# An antibody Fv against a Pseudonocardia TraR/DksA family regulator

The starting antibody covers a cysteine-containing region near the C-terminus of a TraR/DksA family transcriptional regulator from Pseudonocardia. This surface consists of loops and short helices, with small residues and exposed backbone beside a hydrophobic patch. All structures and binding effects here are model predictions, and experiments might show otherwise.

Target: MPVTTHRPPPQRPGRRPGRRPGRREPDPPQLAGLRAALQAERRFRVEQLAVPPSAAVDPDGTALAEVRAAVLDGARRALTDIDDALAAMRQGRYTRCRGCAGPIPWVLLQAIPRTRLCPACQATAVDDAR

Starting Fv: VH: QVQLVQSGAEVKKPGSSVKVSCKASGYTFTSYSIHWVRQAPGQGLEWIGYIFPLIDWIEYNQKFKDKATITADESTNTAYMELSSLRSEDTAVYYCARAGIGLGYWGQGTLVTVSS VL: DIQMTQSPSTLSASVGDRVTITCSASSSVYNVHWYQQKPGKAPKLLIYTTSKLYSGVPARFSGSGSGTEFTLTISSLQPDDFATYYCHQHSSVPFTFGQGTKVEVK

Folding the sequences together gives this model.
């Protein structure tokens, strides 16, 4: 019988060794918690995008403008991923990898609620939103 | 630009071990999985396993569970694969490759030769 | 383990030929990826998720299939396309490769 073998790493905050891929979908309370985390991040990203630019021209504005543009681009990409994850929850596909269609493990969804990829396929979520 | 640079070729005696390194640059190391693939001379590709460094998630091909140990060092952006109890049939080029959907970036390969 | 079997193992072709390589899975997989490899070099991703062209890959390459049967097609073979091609399933650990198809000069 082919089995997935995991080597437990040293324990760290936010890291969960030994979790097996292919576990069943989260129960309703676990899913509600992940939805709430996504909704909270969504609110944060909406607020990032709502902050107006500085009222006055900054003498170093080129560097600050580039940093601000990067932050806003990141917020827009995160919102795209969050909205896709919330839609996947409504459609019952939240725990399915968009790359390989296999299960996304619990510990990964807890660490990265907006991910649409299993650990084997992991990339930045932006590449997957296309 | 994304690069994976592997350690140099190794010649090893049977029964010994070797640790192959894969140094990543040009991207956020912890956000992408690293896979290991081998290719014996004149043969096809054989998948060994992967690590997702952000959460230390590791999976192995069962064939290699007692042969290979995959690790990552976030402080140096380097993945490692250690091969133990080397035998002549372990002679191969060993590749690291960065995930995404598909393995889009590959190291140059590390030839490990096990000679009696 | 899901076995991936490519056909043919070796294919002799001329520049301009249409080349088709098949990949059969021993049980259903969601998708395959296709790789090109030239001697002494690392593999290069061509097609991901069965039919999507990887960045920088010429449009003469295409992929199709579902379930247990997948194909890679080169619509008009070019000199740069003489190489070995591998399919790869990513649906179930271990993520197996096909044994390869060598496309060589006729």
């Amino acid at each position: 019988m082919p089995v997935t073998t995991h080597r437990p790493p040293p324990q760290r905050p936010g890291r969960r060794p030994g979790r097996r891929p292919g576990r069943r979908e989260p129960d309703p309370p676990q899913l509600a918690g992940l939805r709430a985390a996504l909704q909270a991040e969504r609110r944060f990203r909406v607020e990032q995008l709502a902050v107006p630019p500085s009222a006055a021209v900054d003498p170093d504005g080129t560097a600050l403008a580039e940093v601000r543009a990067a932050v806003l681009d990141g917020a827009r990409r995160a919102l795209t991923d969050i909205d896709d994850a919330l839609a996947a929850m409504r459609q019952g596909r939240y725990t399915r990898c968009r790359g390989c269609a296999g299960p996304i493990p619990w510990v990964l969804l807890q660490a990265i609620p907006r991910t649409r990829l299993c650990p084997a396929c992991q990339a930045t979520a932006v590449d997957d939103a296309r | 630009q994304v690069q994976l640079v592997q350690s140099g070729a190794e010649v090893k005696k049977p029964g010994s071990s070797v640790k192959v390194s894969c140094k990543a640059s040009g991207y956020t190391f912890t956000s992408y999985s690293i896979h290991w693939v081998r290719q014996a001379p004149g043969q096809g590709l054989e998948w060994i396993g992967y690590i997702f460094p952000l959460i230390d998630w590791i999976e192995y091909n069962q064939k290699f569970k007692d042969k290979a140990t995959i690790t990552a060092d976030e402080s140096t952006n380097t993945a490692y694969m250690e091969l133990s109890s080397l035998r002549s049939e372990d002679t191969a080029v060993y590749y690291c490759a960065r995930a995404g959907i598909g393995l889009g970036y590959w190291g140059q390969g590390t030839l490990v030769t096990v000679s009696s | 383990d899901i076995q991936m079997t490519q056909s043919p193992s070796t294919l002799s072709a001329s520049v301009g030929d249409r080349v088709t390589i098949t990949c059969s899975a021993s049980s259903s997989v969601y998708n395959v990826h296709w790789y090109q490899q030239k001697p002494g070099k690392a593999p290069k991703l061509l097609i991901y998720t069965t039919s999507k062209l990887y960045s920088g890959v010429p449009a003469r390459f295409s992929g199709s299939g579902s379930g247990t049967e997948f194909t890679l097609t080169i619509s008009s073979l070019q000199p740069d396309d003489f190489a070995t091609y591998y399919c790869h399933q990513h649906s179930s650990v271990p993520f197996t490769f096909g044994q390869g198809t060598k496309v060589e000069v006729k």

Numbering is sequential along each chain. Antibody residues are marked heavy or light, and unmarked residues belong to the target. Each variant is made from the best design so far, called the incumbent, and compared with it.

## The pocket around A120 and the edge of CDR-H2

As a variant of the starting design, light H90Q is predicted to be a much stronger binder. In CDR-L3, the histidine rests against A120 and C121, whereas glutamine only grazes these and C100. The pose shifts: heavy Y50 gains a hydrogen bond to the A120 backbone and heavy E59 a salt bridge with R23, while light Y30 trades its bond to R96 for contact with G99. Replacing a rigid ring with a flexible amide may let the surrounding loops settle better. This variant becomes the incumbent.

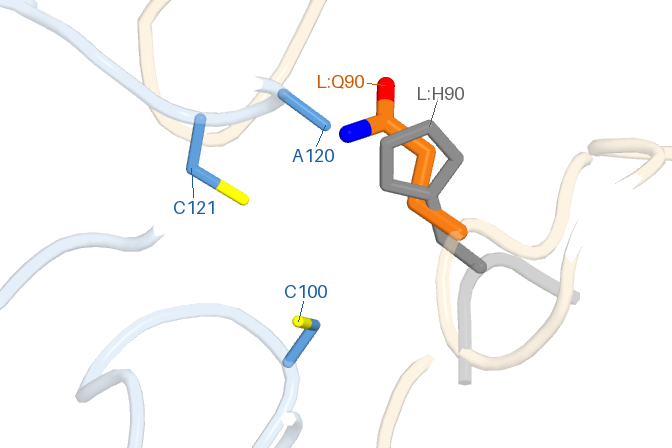
Light H90Q beside target C100, A120 and C121, with the old side chain gray, the new one orange and target residues blue. Here and below, any dashes link polar atoms that lie close in one sampled model; the text goes by what most predictions agree on, which may be fewer bonds.

Heavy Y50V with light S55Q, when placed in the incumbent, shifts predicted binding very unfavorably. No reliable pose emerges. Heavy Y50, in CDR-H2, lies against P119 and A120 and bonds to the A120 backbone, while light S55, in CDR-L2, has no consistent contact. Valine lacks both the ring and the hydroxyl, making it the likelier cause, though the pair cannot establish that.

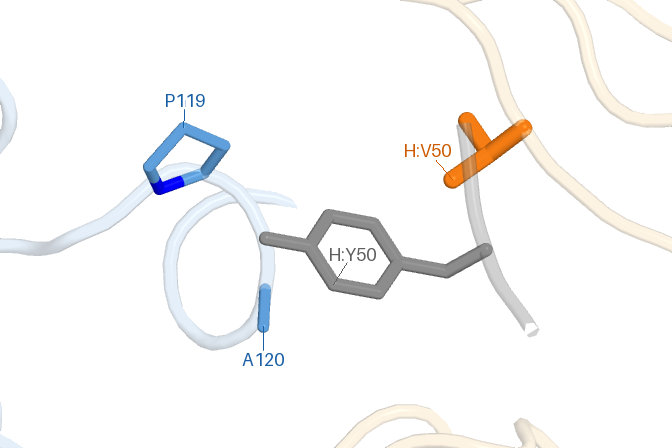
Heavy Y50V with target P119 and A120.

Relative to the incumbent, heavy I58L is predicted to bind about the same. This CDR-H2 side chain brushes R15 before the mutation and P13 afterward, in a shifted pose. Such glancing contact with the target's N-terminal region seems to favor neither isomer, and isoleucine stays.

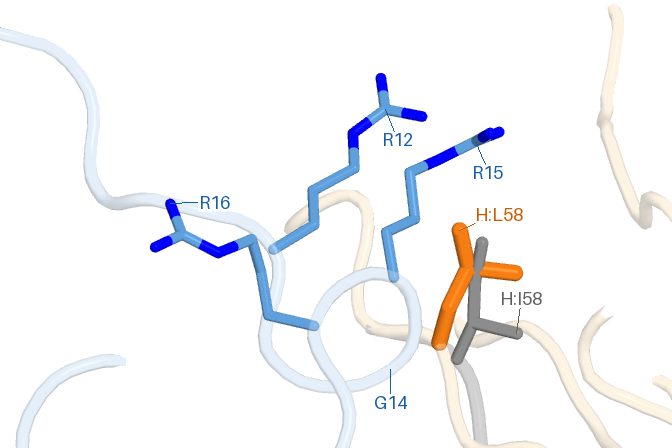
Heavy I58L near target R12, G14, R15 and R16.

## CDR-H3 and the neighboring light chain

Heavy I101L with light V93Q is a predicted improvement. In CDR-H3, isoleucine sits against G99 and L117, while leucine, in a shifted pose, lightly touches R98, G99, L117 and C121. Light position 93, in CDR-L3, has no steady contact with either side chain. These contacts do not explain the gain, and neither mutation can take sole credit. Both are carried forward.

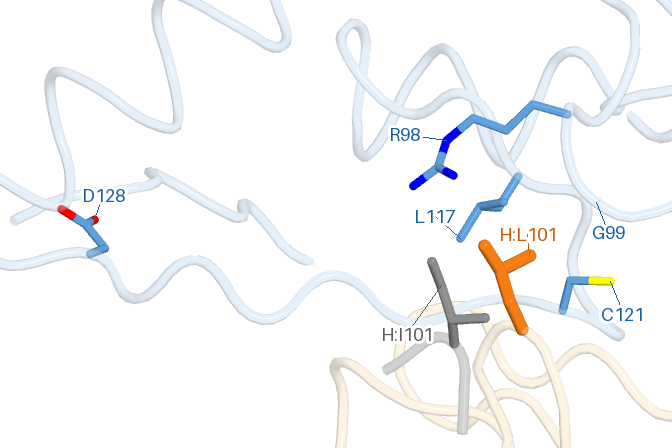
Heavy I101L among target R98, G99, L117, C121 and D128.

As a variant of the incumbent, light Y48R is predicted to be a stronger binder. The framework tyrosine makes no lasting contact, but arginine hydrogen-bonds to the backbone of D127 and R130. Heavy R98 also gains a salt bridge with D128, and heavy Y32 gains contact with D128 and a bond to the A125 backbone. A long, positive hydrogen-bond donor suits this acidic tail and plausibly holds it where the heavy chain can reach it. The mutation joins the incumbent.

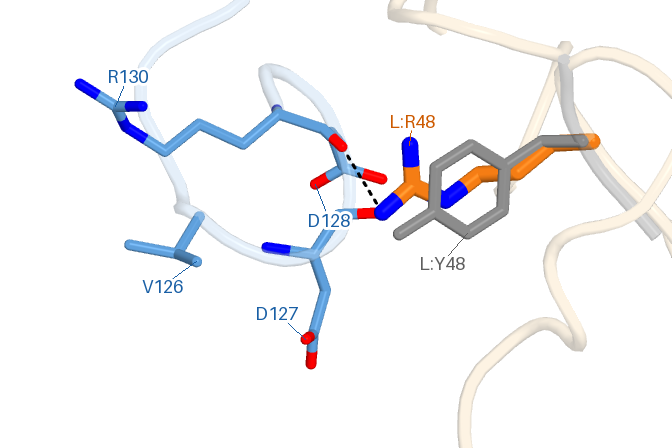
Light Y48R with target V126, D127, D128 and R130.

## CDR-H1 and the hydrophobic patch

Heavy S31R with heavy L54D, when placed in the incumbent, sharply worsens predicted binding. The variant has no dependable pose. In the incumbent, heavy S31 of CDR-H1 sits against T124, and heavy L54 of CDR-H2 covers I112. Arginine could crowd the first site, and aspartate would bring charge to a nonpolar contact at the second. Either or both may be responsible.

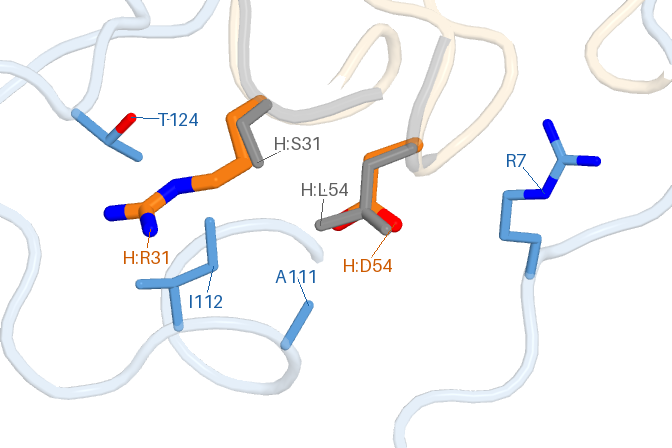
Heavy L54D and heavy S31R, with the variant laid onto the earlier design's pose, near target R7, A111, I112 and T124.

Relative to the incumbent, heavy S33P is predicted to bind worse. This CDR-H1 serine hydrogen-bonds to the P119 backbone and pairs its own backbone with that of Q122. Proline touches A120 and Q122 but makes neither bond, consistent with its lack of a hydroxyl and a backbone NH. New contacts from heavy F52 to P119 and heavy I55 to V107 apparently do not compensate.

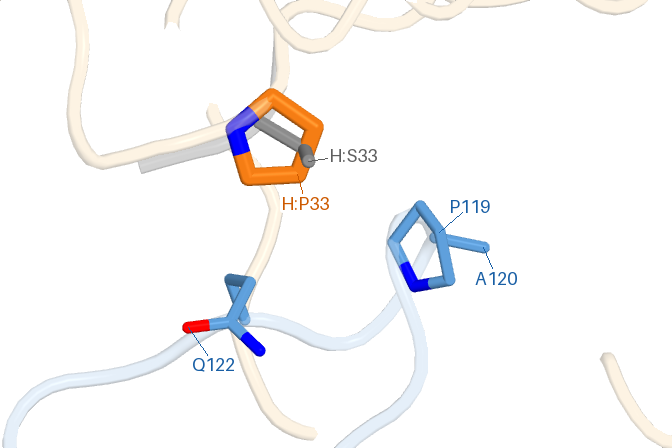
Heavy S33P beside target P119, A120 and Q122.

## The loops facing G99 and L108

The reversion heavy L101I is expected to be a major setback. In the current incumbent, leucine nestles among G99, L117, C121, D128, A129 and R130, and forms a backbone-to-backbone bond with D128. Isoleucine keeps only G99 and L117. The pose shifts, and heavy E59 loses R23 while light Y30 and light N31 lose G99. Branching next to the backbone may fit this site poorly. The comparison isolates a predicted benefit of leucine, at least with light R48 present.

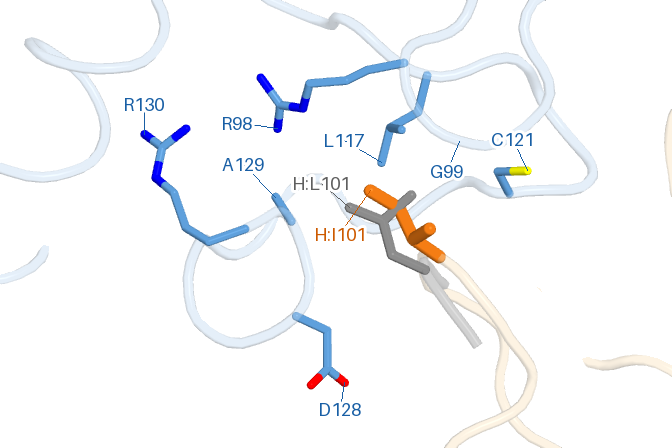
Heavy L101I among target R98, G99, L117, C121, D128, A129 and R130.

As a variant of the incumbent, heavy I55F is predicted to be a much weaker binder. The CDR-H2 isoleucine contacts P8 and L108, whereas phenylalanine meets P105 in a different binding pose. Both are hydrophobic, so the larger, flatter ring is the probable difficulty.

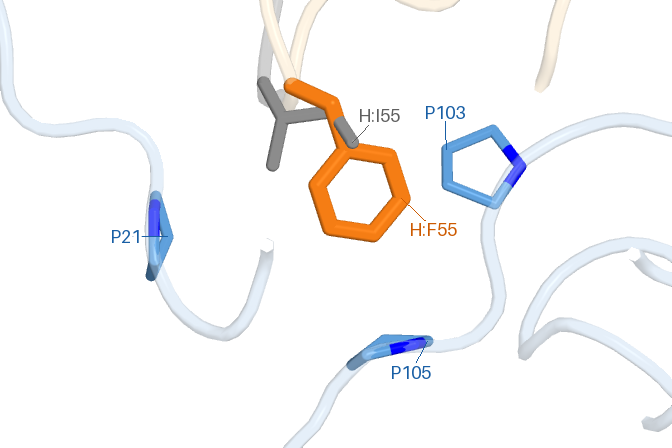
Heavy I55F, with the old binder laid onto the new pose, near target P21, P103 and P105.

Light N31Q, when placed in the incumbent, leaves predicted binding about where it was. The CDR-L1 asparagine bonds to the G99 backbone, and the longer glutamine merely skims G99. That bond seems to contribute little by itself. Asparagine is retained.

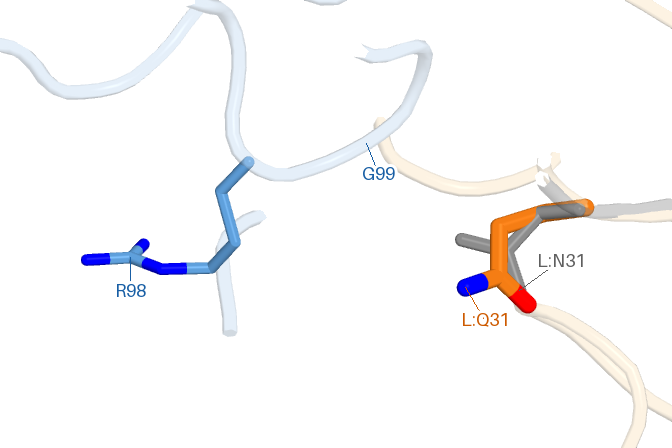
Light N31Q beside target R98 and G99.

## Along CDR-H2

Relative to the incumbent, heavy Y50W is expected to bind far worse. No convincing pose is found. Tryptophan remains aromatic, but it is bulkier and places its hydrogen-bond donor differently. It may be unable to lie against P119 and A120 while reaching the A120 backbone as tyrosine does.

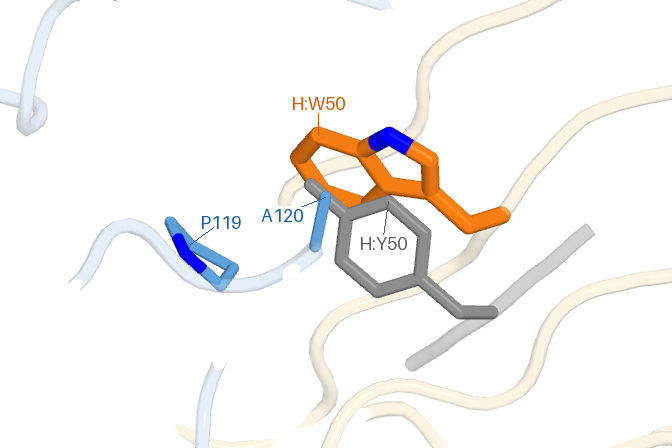
Heavy Y50W with target P119 and A120.

Heavy P53A with heavy D56N is predicted to be a wash. Heavy position 53 makes no steady contact either way, and the asparagine gives up the aspartate's contact with Q11. Elsewhere, light R48 gains packing against D127. These loop positions appear tolerant, unless their effects cancel, and neither mutation is kept.

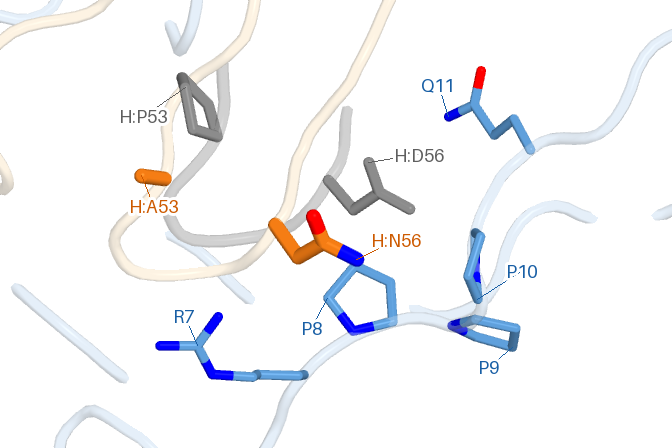
Heavy D56N and heavy P53A near target R7, P8, P9, P10 and Q11.

As a variant of the incumbent, heavy Y50L is predicted to be a far weaker binder. Leucine still touches A120 but loses P119 and the backbone bond. Although heavy F52 picks up P119, CDR-H1 loosens: heavy S31 loses T124, heavy Y32 loses D128, and heavy S33 loses its bond to Q122. Together with the valine and tryptophan variants, this suggests that the site needs tyrosine's particular combination of shape and hydroxyl.

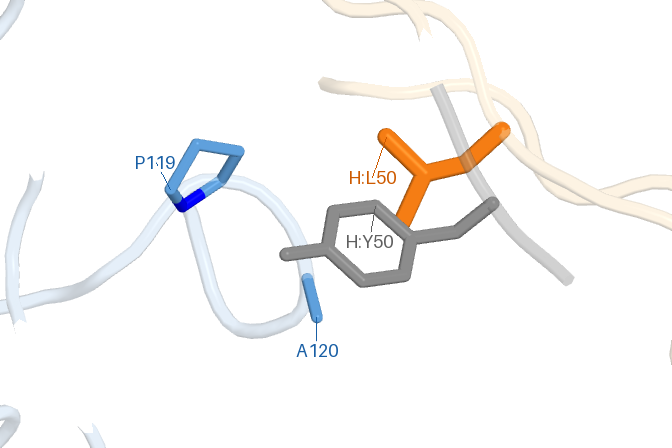
Heavy Y50L with target P119 and A120.

## The light chain near C100 and the target's tail

Light S91F, when placed in the incumbent, leaves predicted binding essentially unchanged. Serine and phenylalanine both just graze C100 from CDR-L3, so the ring finds little to cover. Heavy Y32 gains a bond to T124, while heavy S31 loses T124 and heavy L101 loses L117. Serine stays.

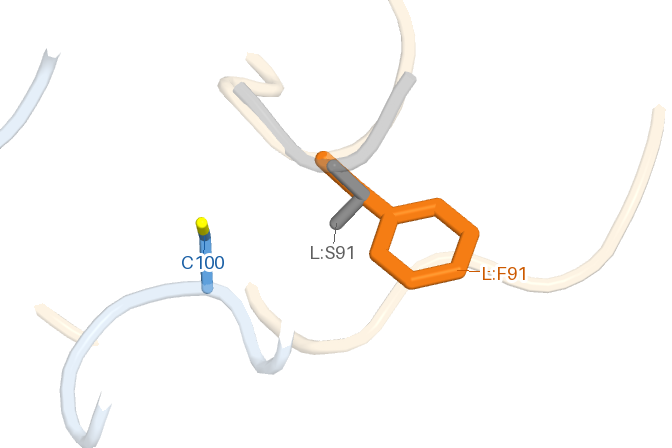
Light S91F beside target C100.

Relative to the incumbent, light R48S with light S91D is predicted to bind much worse. Serine makes neither of the arginine's bonds to the D127 and R130 backbone, and aspartate at light 91 remains only marginally in touch with C100. The pose shifts, and heavy Y32 and heavy R98 both lose D128. This fits a role for light R48 in securing the tail, although the added negative charge could also contribute.

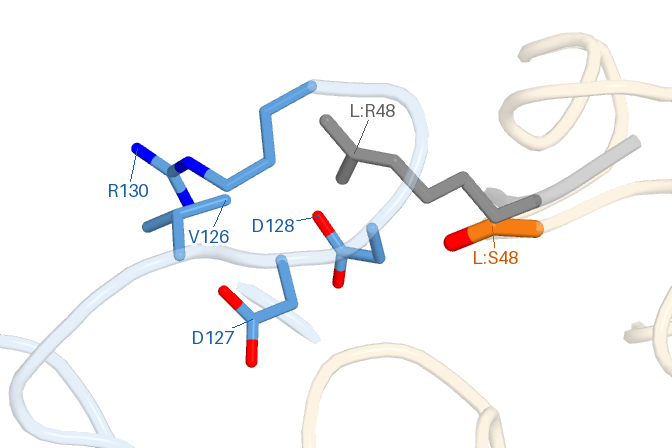
Light R48S with target V126, D127, D128 and R130.

Light T49P is a predicted setback. Neither side chain at this CDR-L2 position steadily touches the target, yet heavy L101 loses L117, C121 and its backbone bond with D128. The effect seems indirect: proline may distort the backbone next to light R48 and disturb the neighboring CDR-H3.

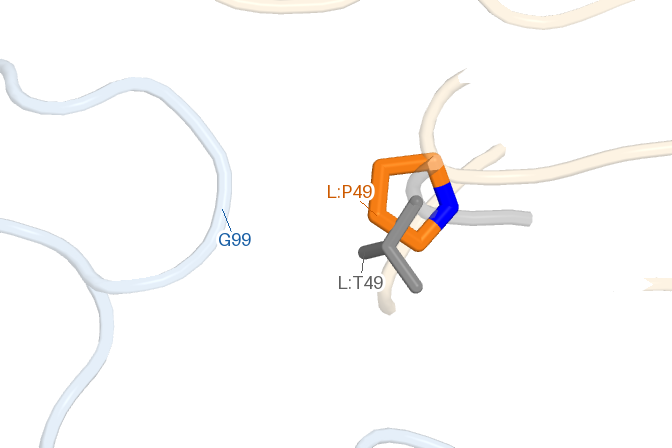
Light T49P near target G99.

As a variant of the incumbent, heavy R98M with light Q90I is predicted to be a much weaker binder. In CDR-H3, the uncharged methionine cannot maintain the salt bridge with D128. At light 90, isoleucine presses against C121, which glutamine only brushes. The pose shifts, and heavy S31, heavy Y32 and heavy F52 lose T124, D128 and I112, respectively. The missing charge and the tighter packing are both plausible causes, and this variant cannot separate them.

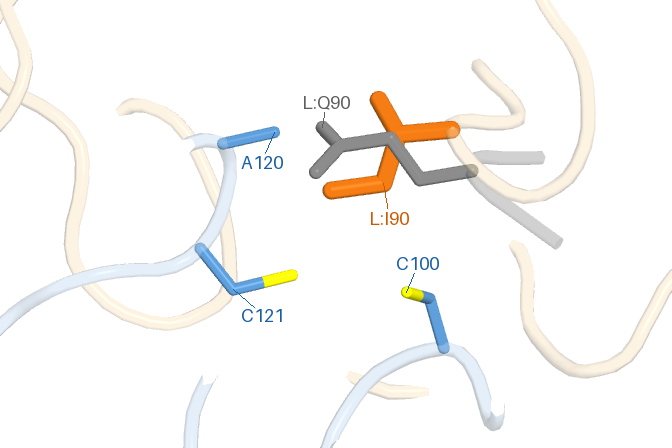
Light Q90I beside target C100, A120 and C121.

## What the target wants from a binder

The best design carries light H90Q, heavy I101L, light V93Q and light Y48R. It is predicted to bind far better than the start, with a confidently modelled interface.

Final Fv: VH: QVQLVQSGAEVKKPGSSVKVSCKASGYTFTSYSIHWVRQAPGQGLEWIGYIFPLIDWIEYNQKFKDKATITADESTNTAYMELSSLRSEDTAVYYCARAGLGLGYWGQGTLVTVSS VL: DIQMTQSPSTLSASVGDRVTITCSASSSVYNVHWYQQKPGKAPKLLIRTTSKLYSGVPARFSGSGSGTEFTLTISSLQPDDFATYYCHQQSSQPFTFGQGTKVEVK

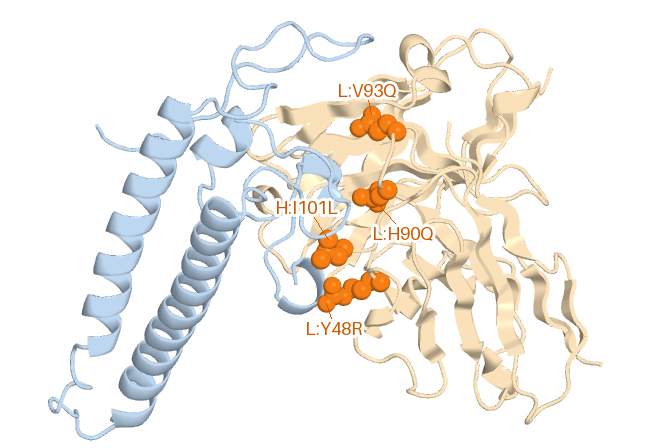
The whole final complex, with the target pale blue, the binder pale orange and side chains that differ from the start as orange spheres.

At the center, the predictions favor precisely placed hydrogen bonds to the target's backbone from P119 to Q122. Tyrosine at heavy 50 and serine at heavy 33 supply these, alongside the unvaried heavy H35. Nearby, light 90 does best with a glutamine that makes only slight contact.

At the acidic tail, they favor arginine at light 48 to hold the backbone and leucine at heavy 101 to fit between the tail and G99, L117 and C121. Arginine at heavy 98 complements D128, though it is only mutated as part of a pair. Over L108 and I112, the favored design keeps hydrophobic side chains at heavy 52, 54 and 55, with isoleucine preferred to phenylalanine at heavy 55.

The predictions argue against replacing heavy Y50, returning to isoleucine at heavy 101, or placing proline at heavy 33 or light 49. Paired mutations also counsel caution about adding charge at heavy 31 and 54 or removing either arginine that meets the tail. Heavy 53, 56 and 58 and light 31 and 91 tolerate some substitution, but show no predicted gain from those tried.